Side-chain replacements in a nanobody against a molluscan nuclear receptor domain

The target was a nuclear receptor domain-containing protein from Mollusca. Its site combined arginine-rich helices, an exposed strand and adjoining loops.

Target sequence: MATDIVTAERPVNCKKSDAVCLVCGDRASGKHYGVLSCDGCRGFFKRSIRRNLDYVCKESGACVVDIARRNQCQACRFRKCLDMKMNKDGE

Starting nanobody (VHH): DVQLVESGGGLVQAGGSLRLSCAASGFTSSSDPTYWGRQAPGKGREWVSGIDYFGRSTAYASSVKGRFTISRDNAKNTLYLQMNNLKPEDTALYYCVKEVEDDDYDDDDDGYIEYWGQGTQVTVSS

In silico complex, binder last:
């Protein structure tokens, strides 16, 4: 028993397996570039800033970024990384 | 075995056009994003353009945006780069690159593997 009575309302599961990537909703592996994110989005953001390409979405700019679709539009995945405040200096 | 083979390079005058192709074979998955890179004489490699599998997004270096158009034909596993209004500074060896995510990740490899072709030479004379 790590603690007896810590709070009146505890989250049922405070394990790392409950942490969610703020970009795509996959299981987060930790805080990367300042944002709770999965390994896939961590690597994607790292490669995107290194390559320094101007992404363009050819759809509406509002493609869904979730586990199943995050690889279908790199422009929207990258934009969501930035919207969630992923930052080169936050690593 | 995996293979990427570029073609379509050549000698062209400034203002001219070329269309590069890259045929991919031996890959177990064809749904990965693909890119063009280039290396000019005496310079490091530079990323030029990219496209995801469904073509929902494209990416361009600022130096080529508006002049180059990337596309892919998934039925032929072929990547294209249409290069218009070519300039002498576009002279380079052009490579196609296929990116494959590696689920067995390691901090050192960024969770992906890059495959590079041998390249095709583009020379733009003034």
């Amino acid at each position: 028993m790590a603690t007896d009575i810590v709070t009146a309302e505890r989250p049922v599961n405070c394990k790392k397996s409950d942490a969610v990537c703020l970009v795509c909703g996959d299981r987060a592996s930790g805080k990367h570039y300042g944002v709770l994110s999965c390994d896939g989005c961590r690597g994607f953001f790292k490669r995107s800033i290194r390559r320094n390409l101007d992404y363009v979405c050819k759809e509406s700019g509002a493609c869904v970024v979730d586990i199943a679709r995050r690889n279908q539009c790199q422009a929207c995945r990258f934009r969501k990384c930035l919207d969630m405040k992923m930052n080169k200096d936050g690593e | 075995d995996v293979q990427l083979v570029e073609s379509g390079g050549g000698l062209v005058q400034a203002g001219g056009s070329l269309r590069l192709s890259c045929a991919a074979s031996g890959f177990t998955s064809s749904s990965d994003p693909t890119y063009w890179g280039r290396q000019a004489p005496g310079k490091g490699r530079e990323w030029v353009s990219g496209i995801d599998y469904f073509g929902r997004s494209t990416a361009y270096a600022s130096s080529v945006k508006g002049r180059f158009t990337i596309s892919r034909d998934n039925a032929k596993n072929t990547l294209y780069l249409q290069m218009n209004n070519l300039k002498p500074e576009d002279t380079a060896l052009y490579y196609c690159v296929k990116e494959v995510e590696d689920d067995d990740y390691d901090d050192d490899d960024d969770g992906y593997i890059e495959y590079w072709g041998q390249g095709t030479q583009v020379t733009v004379s003034s």

Every structure and binding effect described here was computed, not measured. Numbering runs sequentially along each chain, not by an antibody scheme, and all replacements were in the binder. The starting design served as the first lead.

Round 1. Y35M, S57Y, T58S and Y112F were combined. Tyr35 had hydrogen-bonded to target Arg51 and Gln74, and Ser57 to the target backbone at Gln74 and Ala75. Thr58 had paired backbones with target Val56, and Tyr112 had rested on target Arg47. With these introduced, predicted affinity fell sharply. No reliable pose emerged, and no single replacement could be blamed.

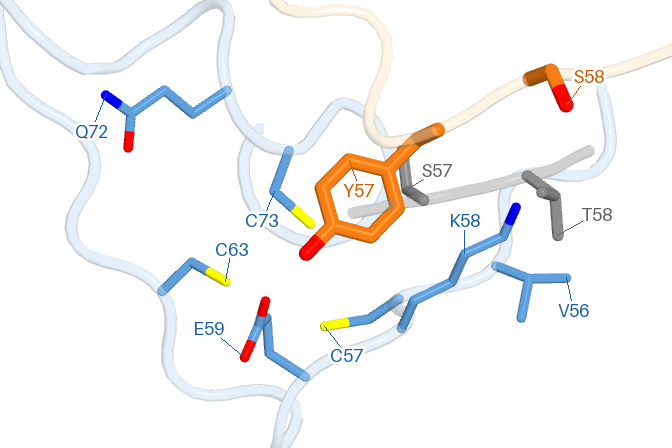
S57Y and T58S near target Val56, Lys58 and Cys73, with old side chains gray, new ones orange and target residues blue. Only one of the repeated predictions is pictured each time, with dashes for its possible hydrogen bonds; only those that persist from model to model count as bonds in the text.

Round 2. E101R reversed the charge of a CDR3 residue that had grazed target Asn71. The predicted result was a large loss of binding. The variant could not be placed confidently; repulsion from nearby target Arg47 and Arg77 was a plausible cause.

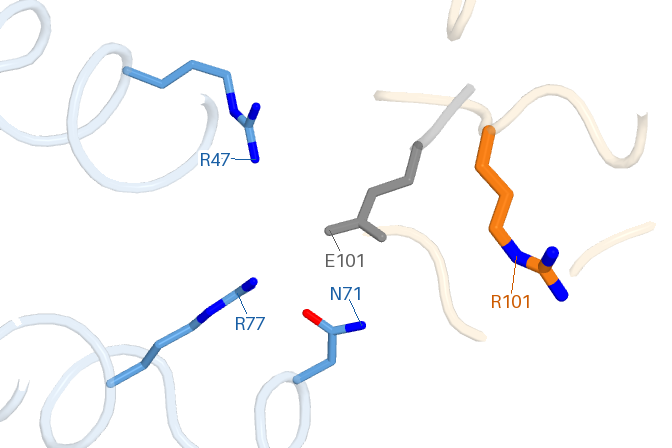
E101R, overlaid on the lead's pose, near target Arg47, Asn71 and Arg77.

Round 3. S57F altered the CDR2 serine that lay against target Cys73 and Ala75 and bonded to the adjacent backbone. Computed affinity turned out far lower, with no dependable pose. Phenylalanine lacks the hydroxyl and was probably too large for this close approach.

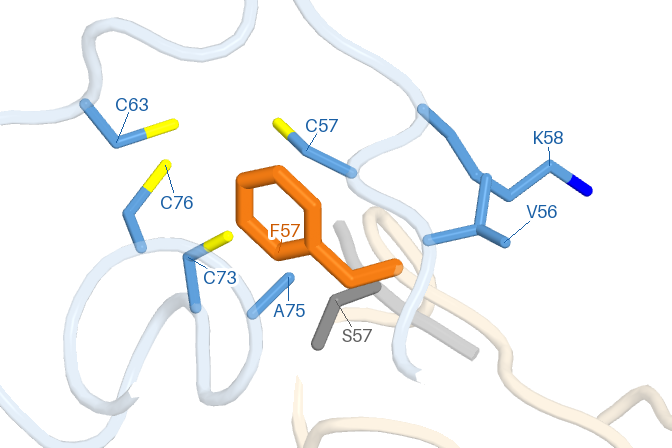
S57F, overlaid on the lead's pose, near target Cys73 and Ala75.

Round 4. I51P replaced a CDR2 residue with no lasting target contact. Predicted affinity worsened greatly, and the pose became uncertain. Proline restricts the backbone and removes an amide hydrogen, so it may have distorted the neighboring contact residues.

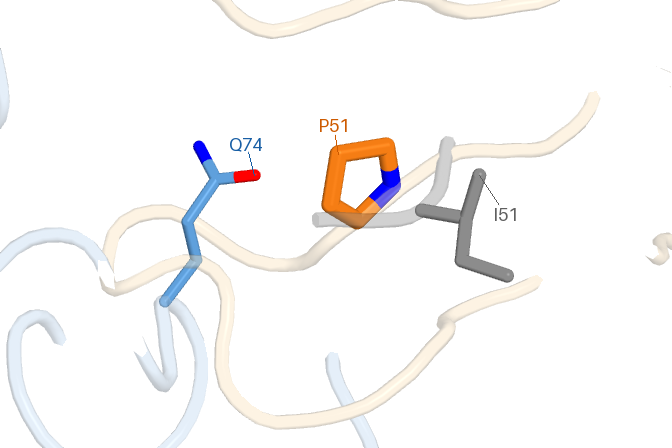
I51P, overlaid on the lead's pose, with target Gln74.

Round 5. F54Y and D104G were paired. Phe54 in CDR2 had leaned on target Gln72, whereas Asp104 in CDR3 had no steady partner. The pair rendered the binder more potent in prediction and was carried forward. Tyr54 only brushed target Gln72 and Gly104 made no steady contact, so the contacts did not explain the gain.

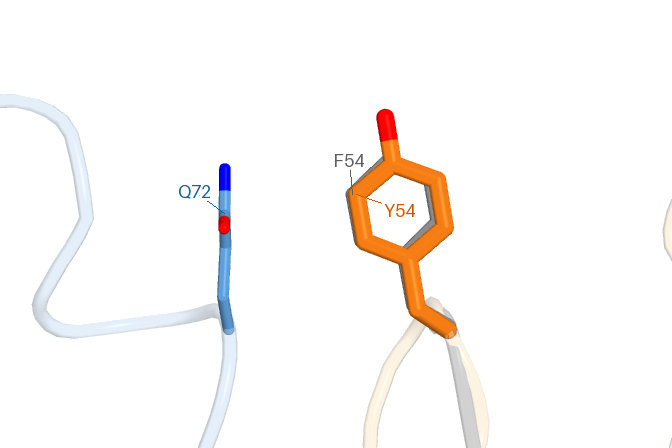
F54Y beside target Gln72.

Round 6. Y54D, applied to the tyrosine brushing target Gln72, yielded a much looser binder in the model. Asp54 held no steady contact, although binder Thr58 now met target Lys58. An aromatic ring, whether phenylalanine or tyrosine, may have covered this edge or supported CDR2 better than a short carboxylate.

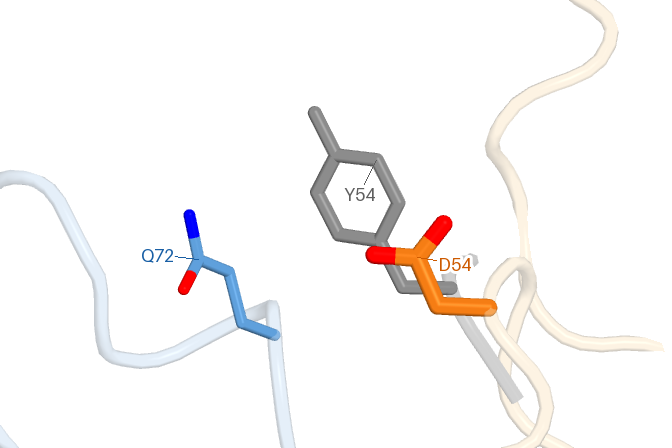
Y54D with target Gln72.

Round 7. S57R and A59L enlarged two CDR2 residues: the serine bonded to the target backbone, and an alanine nestled against target Leu53 and Tyr55. With both introduced, predicted affinity fell steeply. No trustworthy pose remained, possibly because of crowding at either position.

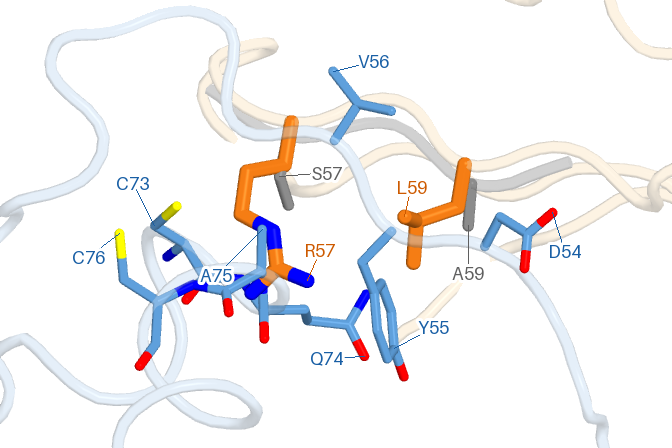
S57R and A59L, overlaid on the lead's pose, near target Tyr55, Gln74 and Ala75.

Round 8. S57D placed a carboxylate where the hydroxyl had bonded to the backbone of target Gln74 and Ala75. The expected result was a severe loss of binding, and the pose was unresolved. Together with S57F, this suggested a need for a small, neutral side chain, despite the target's positive charge.

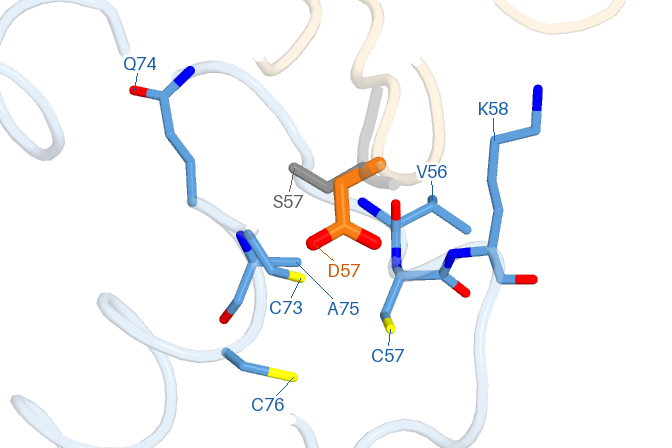
S57D, overlaid on the lead's pose, near target Gln74 and Ala75.

Round 9. P33D, R56H, S57K and Y112F came together. Pro33 had touched target Gln74, and Arg56 had engaged target Lys58, Glu59, Gln72 and Cys73. Ser57 had held the target backbone, and Tyr112 had met target Arg47. Modelled affinity turned out far lower, without a settled pose. Losing Ser57 could have sufficed, but was not isolated here.

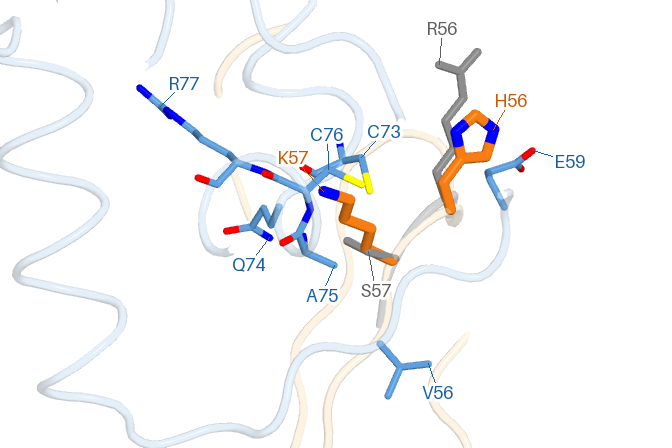
R56H and S57K, overlaid on the lead's pose, near target Glu59, Cys73 and Ala75.

Round 10. Y35E removed a CDR1 ring that lay against target Arg51 and Leu53 and hydrogen-bonded to target Arg51 and Gln74. Predicted affinity worsened markedly, and no reliable pose was found. Although complementary to arginine in charge, glutamate probably lacked the tyrosine's reach and nonpolar surface.

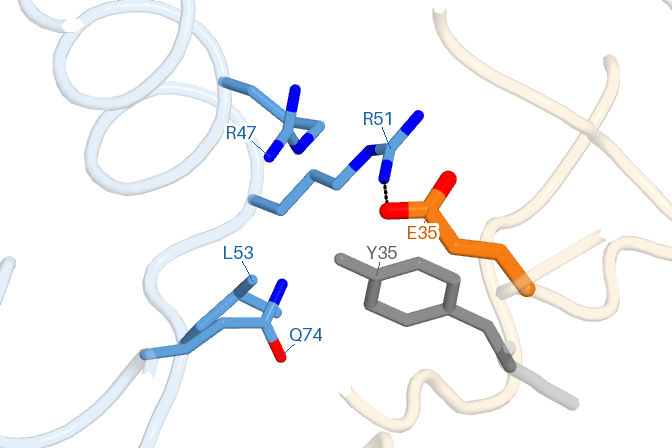
Y35E near target Arg51, Leu53 and Gln74.

Round 11. E101D shortened a CDR3 acid that had no steady contact in the current lead. It left predicted potency about equal and was not retained. Asp101 likewise had no lasting partner; unlike arginine, it preserved the negative charge, which may explain the tolerance.

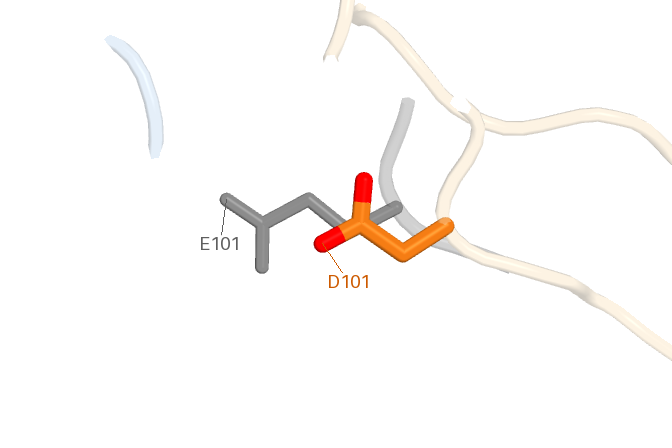
E101D, with no target residue close enough to be drawn.

Round 12. G55Y and E99L replaced a CDR2 glycine that skimmed target Lys58 and a CDR3 glutamate salt-bridged to target Arg47 and Arg51. Together they yielded a far looser predicted binder with no clear pose. Leucine cannot form those bridges, but tyrosine might also have strained the CDR2 turn.

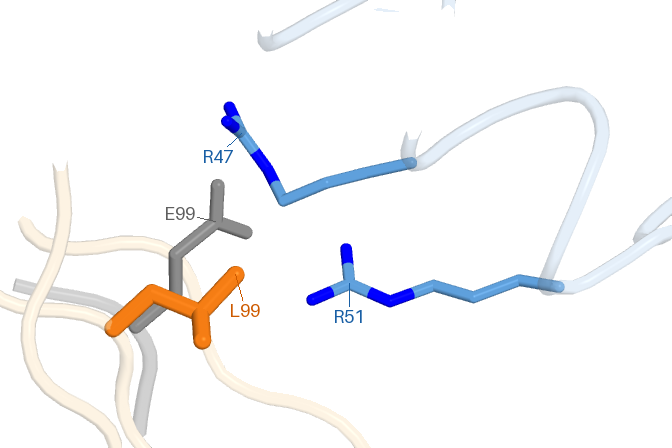
E99L, overlaid on the lead's pose, near target Arg47 and Arg51.

Round 13. G55L, R56K, S57T and D106S were combined. Gly55 and Asp106 had lightly touched target Lys58 and Arg42, respectively, while Arg56 had hydrogen-bonded to target Gln72 and Ser57 to the target backbone. With these introduced, computed affinity fell heavily, leaving the pose undefined. Even conservative replacements may have upset the close CDR2 fit, although their effects were not separable.

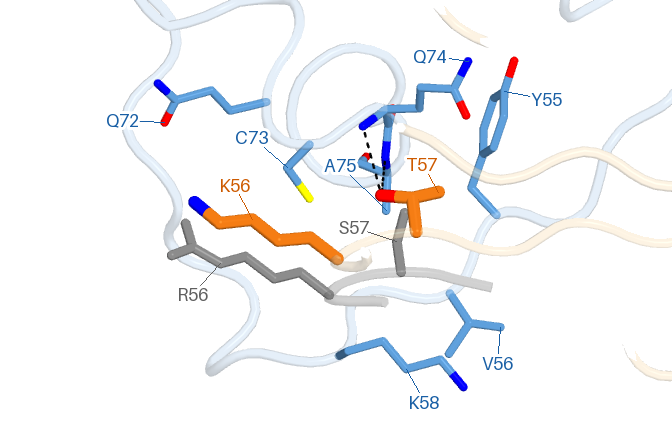
R56K and S57T near target Lys58, Gln72 and Ala75.

Round 14. P33R, T34D, V100I and E114N were tested together. Pro33 had contacted target Gln74, and Glu114 had formed salt bridges with target Arg50 and Arg51; Thr34 and Val100 lacked steady contacts. The predicted result was a major loss of binding, with no dependable pose. Adding an arginine and removing an acid beside basic helices could each have contributed.

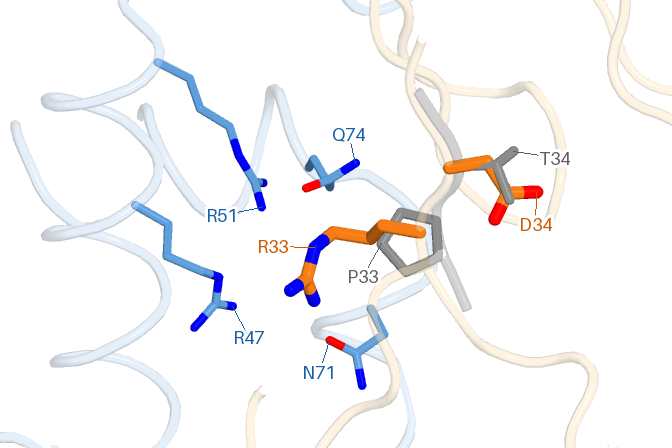
P33R and T34D, overlaid on the lead's pose, near target Arg47, Arg51 and Gln74.

Round 15. Y54L, G55N, R56E and E114R included two charge reversals. Tyr54 and Gly55 had grazed the target, Arg56 had lain against target Glu59, and Glu114 had paired with target Arg50 and Arg51. Predicted affinity turned out much lower. The pose was uncertain, but either reversal could have brought like charges together.

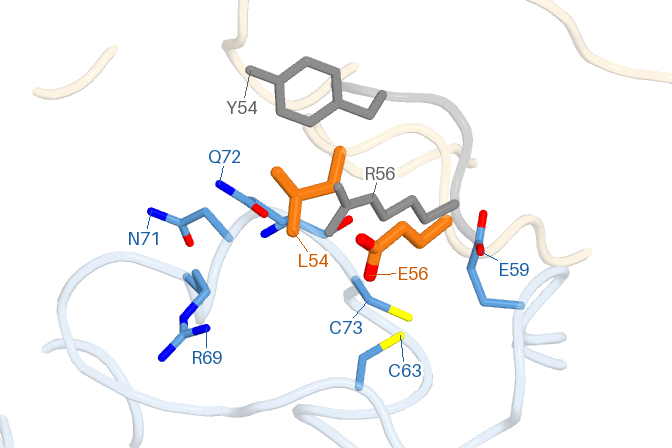
R56E and Y54L, overlaid on the lead's pose, near target Glu59 and Gln72.

Round 16. P33I replaced the CDR1 proline resting on target Gln74. Predicted affinity improved, and this variant became the current lead. Ile33 reached both target Asn71 and Gln74, and binder Ser57 regained contact with target Cys73. The branched side chain probably filled the space better, outweighing the loss of packing between binder Asp52 and target Gln74 and of the bridge from binder Glu114 to target Arg50.

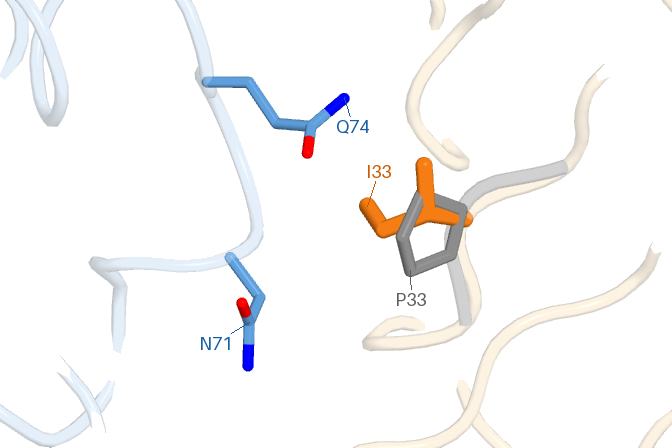
P33I beside target Asn71 and Gln74.

Round 17. I33R, E101D, G104D and I113D were combined. Ile33 had contacted target Asn71 and Gln74, and Glu101 by now bridged target Arg47 and Arg77 and hydrogen-bonded to target Asn71. Gly104 and Ile113 had no steady partners. The set rendered the binder far less potent in prediction, without a reliable pose. Arg33 may have been repelled, and the previously tolerated Asp101 might now have been too short.

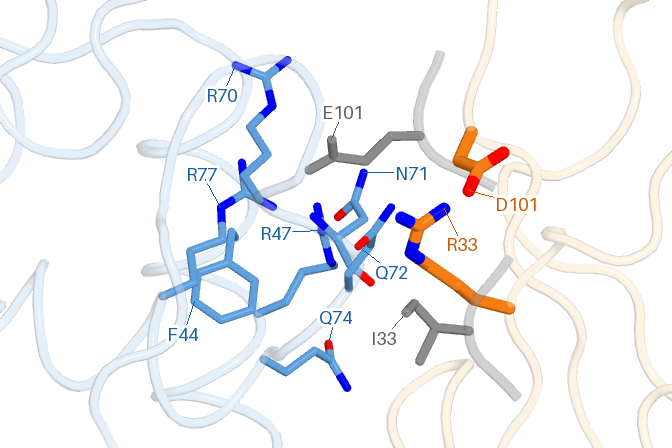
E101D and I33R, overlaid on the lead's pose, near target Arg47, Asn71 and Arg77.

Round 18. S31N, applied to a CDR1 serine that just reached target Asn71, yielded a binder predicted to be roughly equivalent to the current lead, which was kept. Asn31 settled against target Asn71, but binder Glu101 lost its hydrogen bond there, and binder Asp107 approached the like-charged target Asp39. These effects may have cancelled.

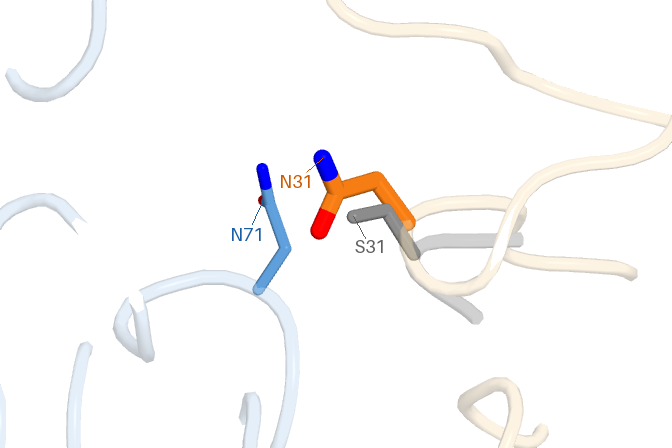
S31N beside target Asn71.

Round 19. S31N was combined with T34M, D102Y and I113V. Ser31 had grazed target Asn71, and the other positions had no steady contacts. With these introduced, predicted affinity rose, and all were retained. Asn31 again met target Asn71, binder Glu101 again lost its hydrogen bond, and the other new residues had no lasting partners. Because S31N alone had been neutral, one or more of them probably contributed, although the contacts did not show how.

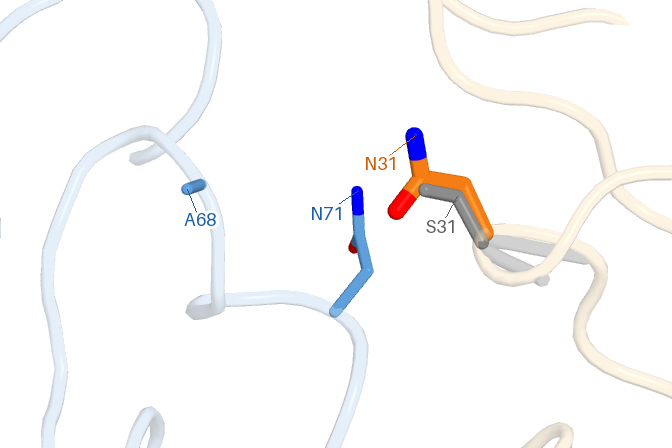
S31N near target Ala68 and Asn71.

The best design came from round 19 and was predicted to bind far better than the start, with a confidently modelled interface. It carried S31N, P33I, T34M, F54Y, D102Y, D104G and I113V.

Final sequence: DVQLVESGGGLVQAGGSLRLSCAASGFTSSNDIMYWGRQAPGKGREWVSGIDYYGRSTAYASSVKGRFTISRDNAKNTLYLQMNNLKPEDTALYYCVKEVEYDGYDDDDDGYVEYWGQGTQVTVSS

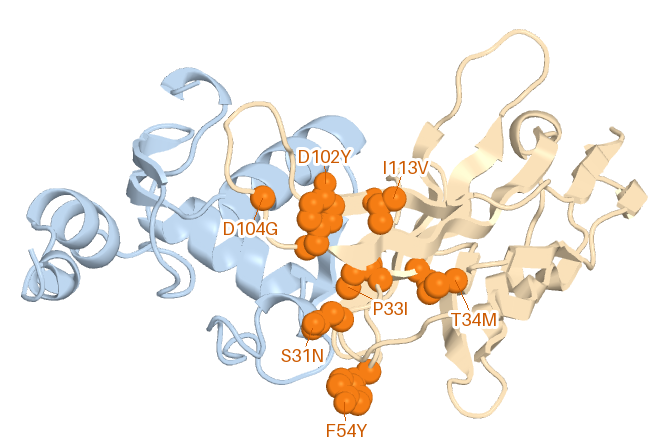
The final complex, with the target pale blue, the binder pale orange and side chains that differ from the start as orange spheres.

Overall, the predictions favored a closely fitted CDR2 region, with binder Arg56, Thr58 and Tyr60 pairing backbones with target Lys58, Val56 and Asp54. Binder Asp52 and the small, neutral Ser57 held the target backbone around Gln74, while binder Tyr35 and Trp47 laid aromatic rings over target Arg51 and Leu53. Isoleucine was preferred to proline at binder position 33, and tyrosine to aspartate at 54. In CDR3, the acids Glu99, Glu101, Asp110 and Glu114 complemented the target's basic helices, although only position 101 was varied alone. The predictions disfavored bulk or charge at binder position 57, proline at 51, arginine at 101, and acids in place of the rings at 35 and 54.